Mutating a nanobody against a Sel1 repeat protein

The target is a Sel1 repeat family protein from Polychytrium aggregatum: MAQFHLAECYRNGLGVDQDHAKAVELYRSLADRGIPQAQVALGRCYESGEGVEQDYNTTIEWYSKAADQGSED

The starting nanobody, numbered sequentially along its chain, is: DVQLQASGGGSVQAGGSLRLSCVASQNIDDFYLMGWYRQVPGSQRERVALIAGRRAKYAGSVEGRFTISRDNAKNSIYLQMNNLKPEDSAVYYCRAYQGRNYWGQGTQVTVSS

This is the structural model for those sequences.
Amino acid sequence: MAQFHLAECYRNGLGVDQDHAKAVELYRSLADRGIPQAQVALGRCYESGEGVEQDYNTTIEWYSKAADQGSED
Amino acid sequence: DVQLQASGGGSVQAGGSLRLSCVASQNIDDFYLMGWYRQVPGSQRERVALIAGRRAKYAGSVEGRFTISRDNAKNSIYLQMNNLKPEDSAVYYCRAYQGRNYWGQGTQVTVSS
């Protein structure tokens, strides 16, 4: 089972009780490992204050990390 | 396909000002992040300013002198550059990110002493 999929389940309460803090914990683990989708998801959590205290500066840093690893066109 | 067009570069004396514009081919609310970068020949492209939603972040070397802003109605971001220094001379690029990176063509800024 992909850890990212599990985090999405906790974020949305799909098949488990909704738990934004647990979703953030899982996203952070993946984001620290450089997974861009998790870095974006974690940034959105800070932007909205889901499972963490809202922090726009942290939002922009995670989006920047994801962007720096994203594919170029 | 996303297209970004940067403009507003030029030559100016130290202490002067310039305003760069970057126009996107789609609604800029679709991007997680936009920003300005600059590059001098022989060096890596460096971050100058980033904007996500209503928050901006700046490289230390430009903080207090440069301001990034957005105009959603014109699908544009801007970089107001004040108190320009010769070391600000570079080709400036805009970037937009929504799972992929899109880069504009560069616009040259030249600051003479």

Every structure and outcome here comes from computation, not from an assay.

Q: With A52T and R55A in the nanobody's CDR2, is predicted binding to the target tightened or loosened?

A: Tightened, by the look of it. Binder A52 lay against target I60 and Y63, while T52 touches only Y63. A55 keeps the arginine's contact with target Y56, so a long charged side chain seems unnecessary there. Binder R54 also gains a contact with target E47, though binder L33 and N101 each lose one. Neither mutation can take sole credit, and both enter the parent sequence, the best design so far.

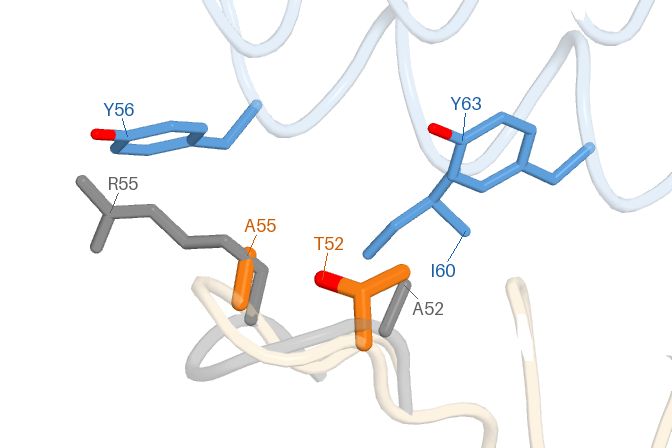
A52T and R55A beside target Y56, I60 and Y63, with old side chains gray, new ones orange and target residues blue. In every panel, a dashed line is a polar contact in that particular model; some don't hold up in repeat predictions, and the text doesn't count them.

Q: In which direction do A55P and Y97F shift predicted affinity?

A: Sharply downward. P55 still meets target Y56, and in CDR3, F97 keeps the tyrosine's contacts with target V40, A66 and A67. Binder R54 leaves target E47, but such similar contacts hardly explain the drop. Proline may constrain CDR2, or the tyrosine hydroxyl may matter.

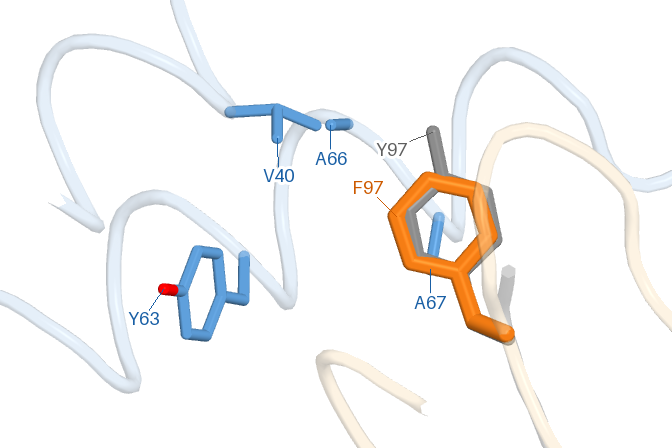
Y97F beside target V40, Y63, A66 and A67.

Q: Is the L33F, Y97N variant expected to bind at least as well as the parent sequence?

A: No, it falls short. In CDR1, F33 keeps the leucine's contact with target Y63 but trades S64 for A67. The small, polar N97 has no steady contact, giving up the tyrosine's hold on a nonpolar patch. Binder R95 also loses its salt bridge to target D68.

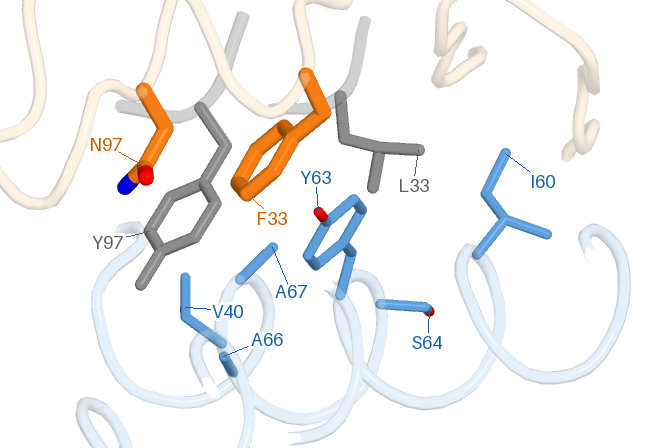
L33F and Y97N among target V40, I60, Y63, S64, A66 and A67.

Q: Do R54F and Y97L tighten or loosen modelled binding?

A: They loosen it considerably. F54 rests on target E47 and Y56 as the arginine did, but offers the glutamate no positive charge. L97 reaches only target A67, suggesting that leucine cannot cover the same surface as an aromatic ring. Framework R47 of the binder also loses its hydrogen bond to target S64.

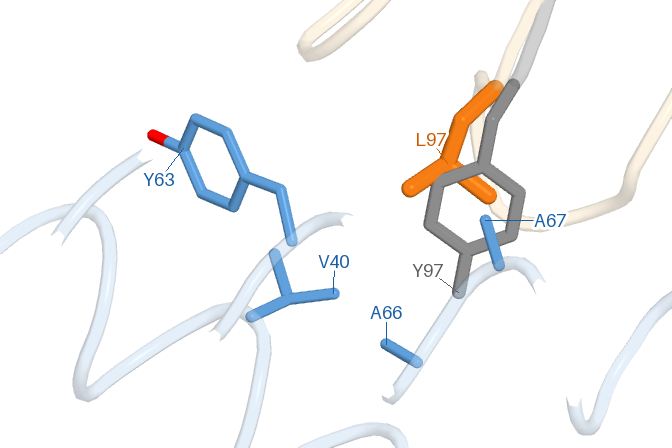
Y97L beside target V40, Y63, A66 and A67.

Q: Which way does affinity move with A55Y and N101W?

A: It likely drops steeply, and the variant cannot be placed reliably on the target. In the parent sequence, A55 touches target Y56, and N101 in CDR3 hydrogen-bonds to the backbone of target A67. Either large ring might crowd its site, though that is conjecture.

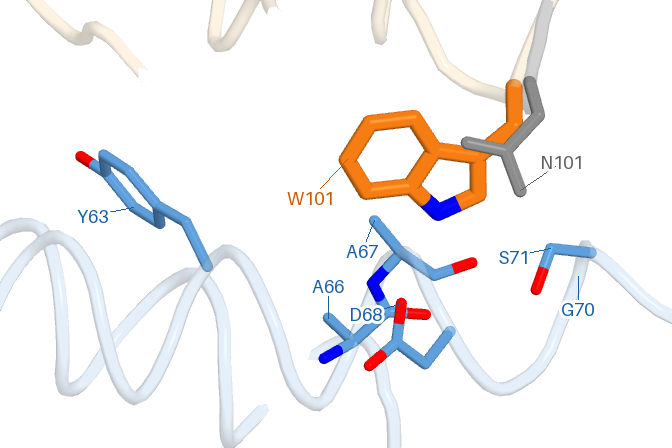
N101W, laid onto the parent's pose, near target A66, A67, D68, G70 and S71.

Q: Does L33D with L50R at least match the parent sequence in predicted binding?

A: No, it falls far short, and its binding position is uncertain. Binder L33 sat against target Y63 and S64, and L50 in CDR2 against target I60. Charged replacements would probably be costly to bury on this largely nonpolar helix face.

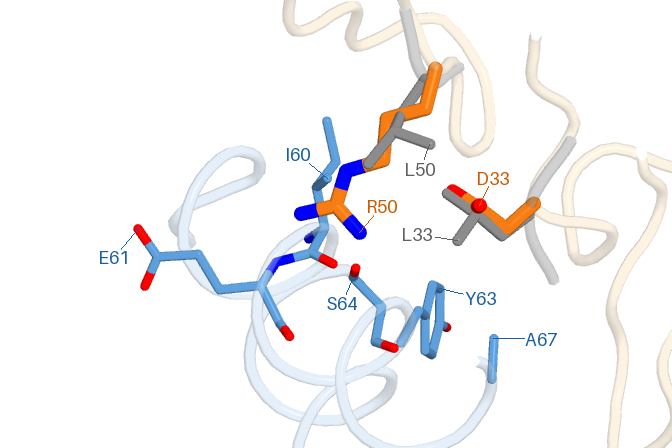
L33D and L50R, laid onto the parent's pose, near target I60, E61, Y63, S64 and A67.

Q: With Y32F and Y97R, is binding expected to be tighter or looser?

A: Much looser, with no dependable model of the complex. Y32 in CDR1 covered target V40 and Y63, and phenylalanine removes only its hydroxyl. Putting a charge where Y97 met target V40, A66 and A67 is the more drastic change, but the two effects cannot be separated.

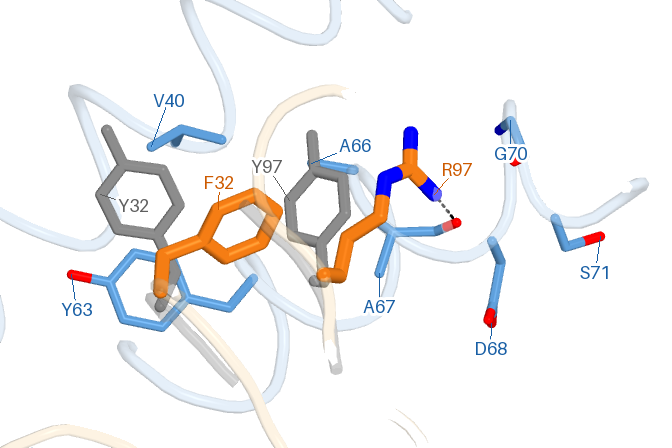
Y32F and Y97R near target V40, Y63, A66, A67 and D68.

Q: How does predicted affinity respond to L50I and Y97R?

A: It falls a long way. I50 keeps the leucine's contact with target I60 and adds S64. R97 retains only target A67, and the salt bridge from binder R95 to target D68 disappears. Arginine again looks poorly suited to the tyrosine's site, although isoleucine may share the blame.

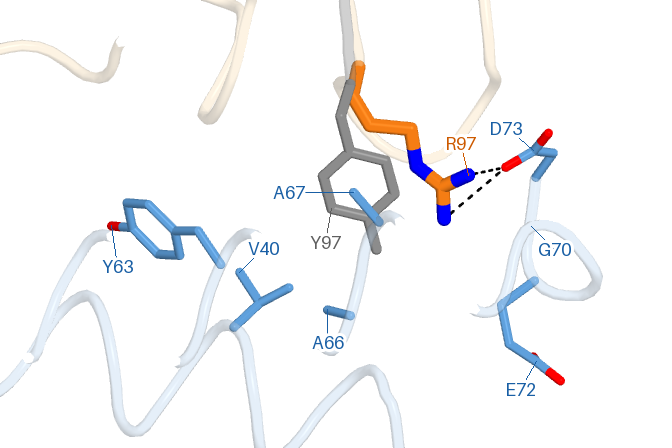
Y97R near target V40, Y63, A66, A67 and D73.

Q: Is the T52Y, Y97M variant predicted to be as good a binder as the parent sequence?

A: No, it is far weaker, and no convincing pose emerges. The compact T52 fitted against target Y63, where a tyrosine may lack room. Methionine keeps position 97 nonpolar but gives up the flat ring that spanned target V40, A66 and A67.

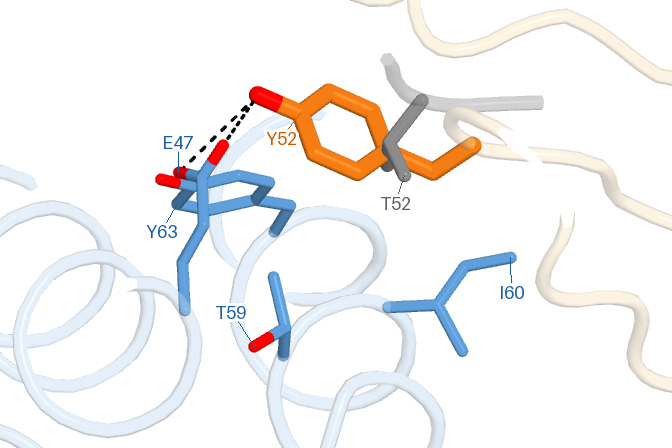
T52Y near target E47, T59, I60 and Y63.

Q: Do R95N and Y97L in CDR3 strengthen or weaken computed binding?

A: They weaken it greatly. N95 gives up the salt bridge to target D68 and only grazes A67. L97 now meets target V40 and Y63 but leaves A66 and A67. A new hydrogen bond from binder Y37 to target D68 apparently does not compensate.

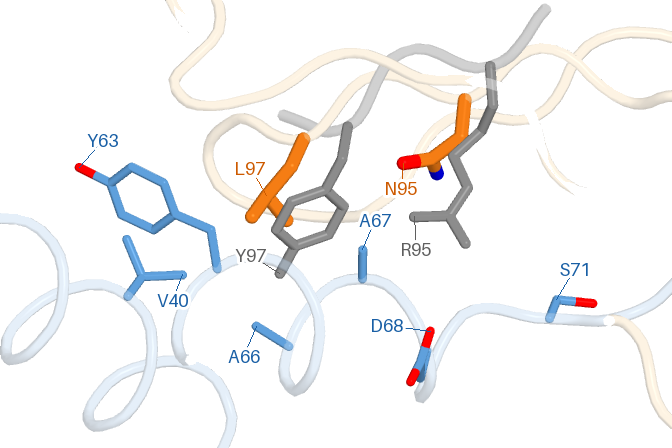
R95N and Y97L among target V40, Y63, A66, A67 and D68.

Q: In which direction do L33I and T52I move affinity?

A: Likely far downward, with the pose left unresolved. Binder L33 and T52 both touched target Y63. The replacements are nonpolar, so shape may be the difficulty: isoleucine branches nearer the backbone than leucine and is larger than threonine.

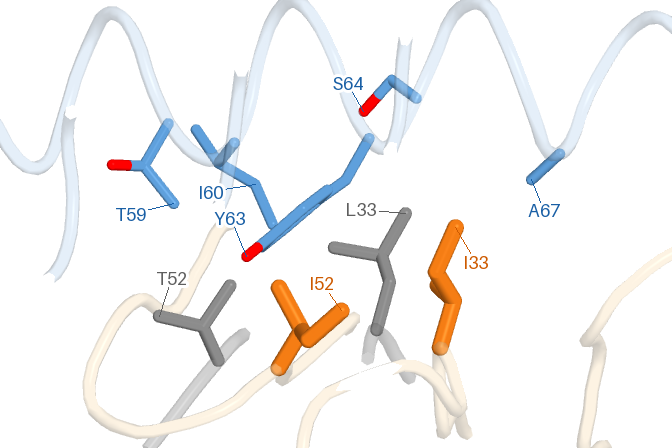
L33I and T52I near target T59, I60, Y63, S64 and A67.

Q: Does L33V with Y97L reach the parent sequence's predicted affinity?

A: No, it misses by a wide margin. The shorter V33 keeps target Y63 but loses S64, and L97 holds only target A67. Binder Y32, L50 and R95 pick up contacts, but these seem not to replace the coverage that both mutations surrender.

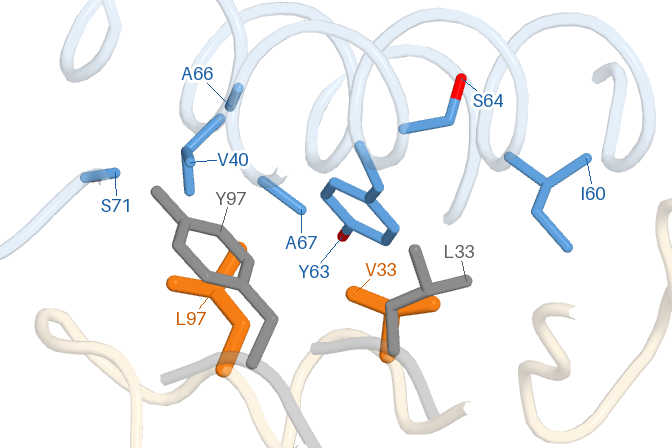
L33V and Y97L among target V40, Y63, S64, A66 and A67.

Q: With K57R and Y97I, is modelled binding tightened or loosened?

A: Loosened. In CDR2, R57 still lies on target I60 but lacks the lysine's salt bridge to target E61, so keeping a charge does not guarantee keeping its pairing. I97 touches only target A67. Binder R47 also loses its links to target S64 and D68.

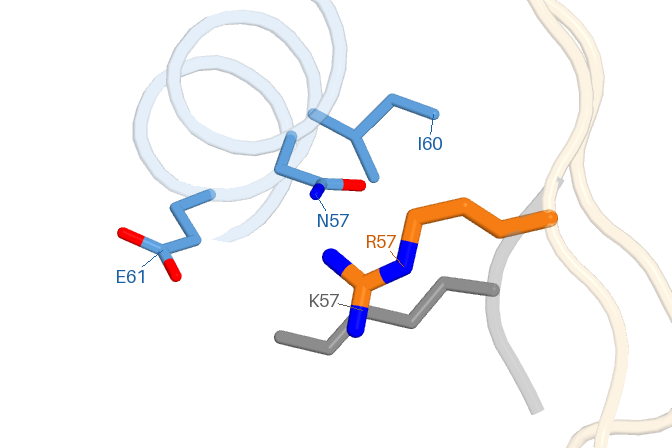
K57R beside target N57, I60 and E61.

Q: Which way do R95S and N101Q shift affinity?

A: Neither way; affinity is likely about unchanged. S95 has no steady contact, forfeiting the salt bridge to target D68. Q101 exchanges the hydrogen bond to target A67 for contact with S71. Those two bonds thus appear dispensable, at least in this combination, which shifts suspicion toward Y97L in the earlier R95N step. The parent sequence stays as it is.

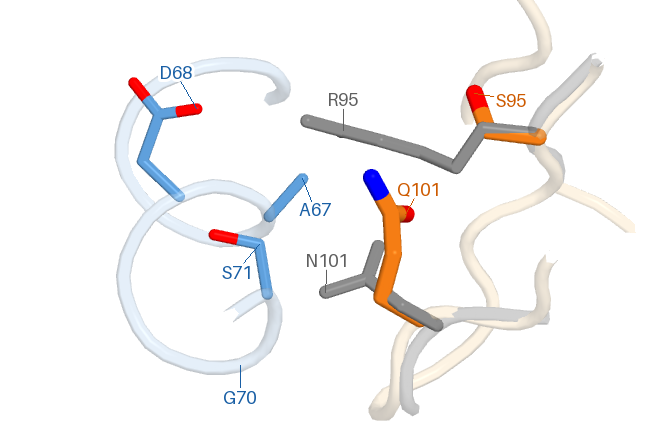
R95S and N101Q near target A67, D68, G70 and S71.

Q: Is the Y32G, Y97N variant expected to hold its own against the parent sequence?

A: No, it falls well behind and has no trustworthy pose. The two tyrosines shared target V40 and between them covered Y63, A66 and A67. Glycine and asparagine probably leave much of that surface bare.

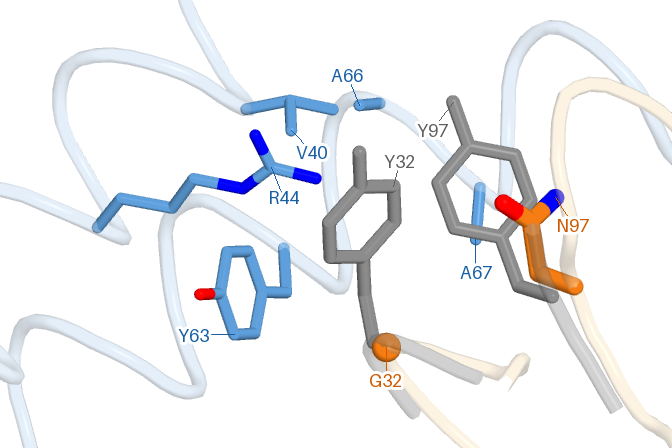
Y32G and Y97N near target V40, R44, Y63, A66 and A67.

Q: Do T52S and R54G tighten or loosen predicted binding?

A: Seemingly neither. S52 touches target I60 in place of Y63. G54 loses target E47 and only brushes Y56, while binder N101 regains a backbone hydrogen bond with target S71. A small residue seems acceptable at 52, and the arginine at 54 does not look essential. Neither mutation is kept.

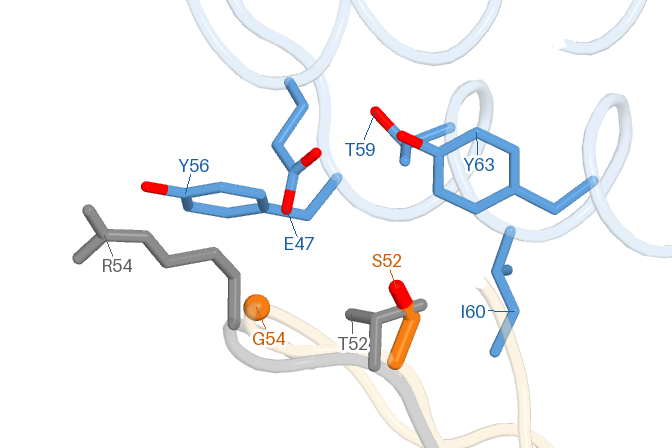
T52S and R54G near target E47, Y56, T59, I60 and Y63.

Q: In which direction do R54H and Q98D shift affinity?

A: Upward; affinity likely rises. H54 keeps the arginine's packing against target E47 and Y56 and adds a hydrogen bond to E47. Histidine offers both a ring and a hydrogen-bond donor, whereas the phenylalanine tried earlier has only the ring. Position 98 in CDR3 makes no steady contact before or after, so H54 is the more plausible cause, though it is not tested alone. Both mutations join the parent sequence.

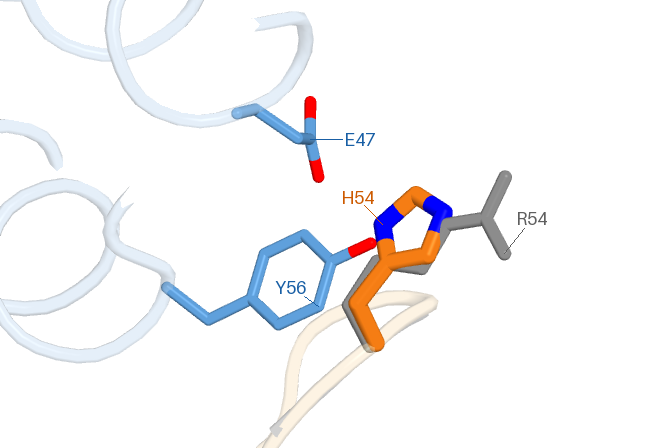
R54H beside target E47 and Y56.

Q: Does the Y32I, A56W variant at least equal this new parent sequence in predicted binding?

A: No, it falls short. I32 retains target V40 and Y63, and binder position 56 in CDR2 scarcely reaches target I60 as either alanine or tryptophan. Binder Y97 gains a hydrogen bond to the backbone of target A66 but slips off V40, hinting that the ring at 32 helps position it.

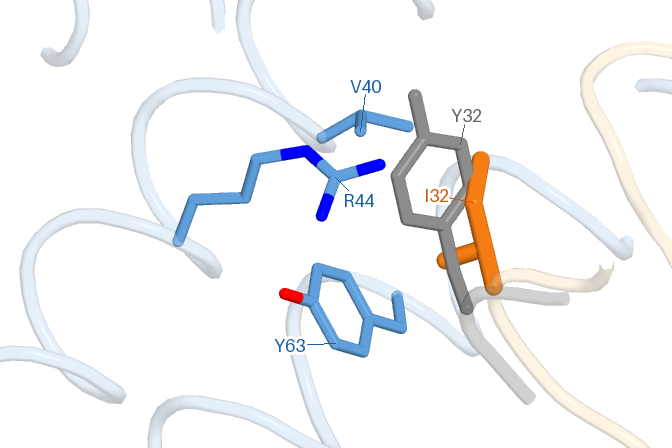
Y32I beside target V40, R44 and Y63.

Q: With L50F and N101K, is computed binding tighter or looser?

A: Far looser. F50 keeps target I60 and adds S64, while K101 hydrogen-bonds to the backbone of target Q69 instead of A67. Binder Y37, R47 and R95 all gain hydrogen bonds, so the contacts do not explain the loss, and more of them need not mean a better fit.

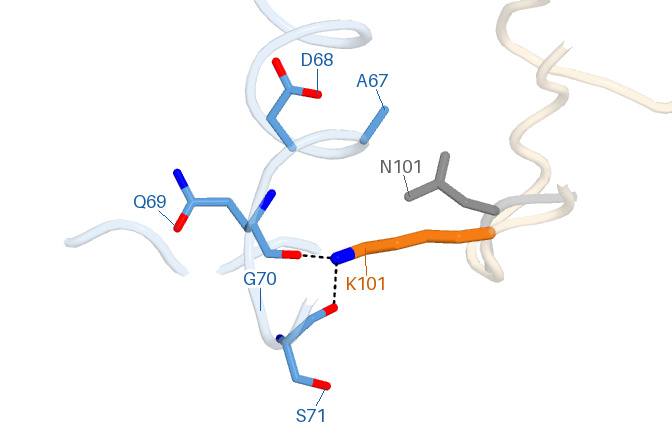
N101K near target A67, D68, Q69, G70 and S71.

The best design overall carries A52T, R54H, R55A and Q98D. It is predicted to bind better than the starting nanobody, with a confidently modelled interface: DVQLQASGGGSVQAGGSLRLSCVASQNIDDFYLMGWYRQVPGSQRERVALITGHAAKYAGSVEGRFTISRDNAKNSIYLQMNNLKPEDSAVYYCRAYDGRNYWGQGTQVTVSS

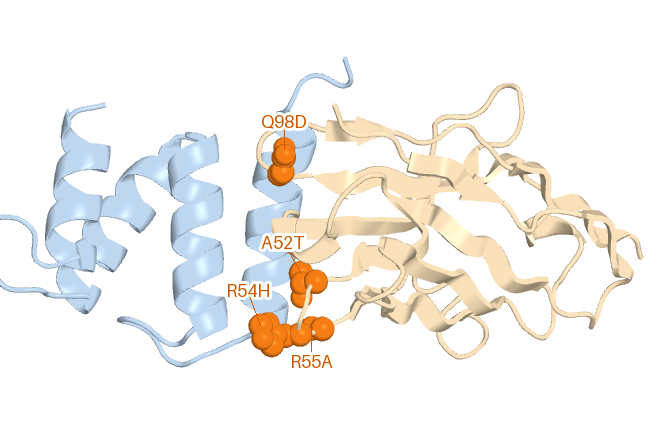
The final complex, with the target pale blue, the binder pale orange and the side chains that differ from the start as orange spheres.

The predictions favor a binder that covers the target's nonpolar helical surface with well-fitted hydrophobic side chains. Binder Y32 and Y97 span target V40, Y63, A66 and A67, while L33 and L50 lie against target I60, Y63 and S64. Every variant that replaces one of these four fares worse, although each carries a second mutation. The evidence is fullest for Y97, where aromatic, aliphatic, polar and charged substitutes all accompany losses.

The room for improvement appears to lie in CDR2. The favored arrangement has a small residue at binder position 52 beside target I60 and Y63, alanine at 55 against target Y56, and histidine at 54, which both packs and hydrogen-bonds to target E47. Around this core, binder K57 pairs with target E61, and binder R47 and R95 with target D68. The R95 bridge and the bond from binder N101 to the target's backbone look more negotiable.

The predictions argue against charges on the nonpolar patch, shrinking the two tyrosines or reshaping the two leucines. More tentatively, they also disfavor bulky residues at binder position 52, proline or tyrosine at 55, and tryptophan or lysine at 101.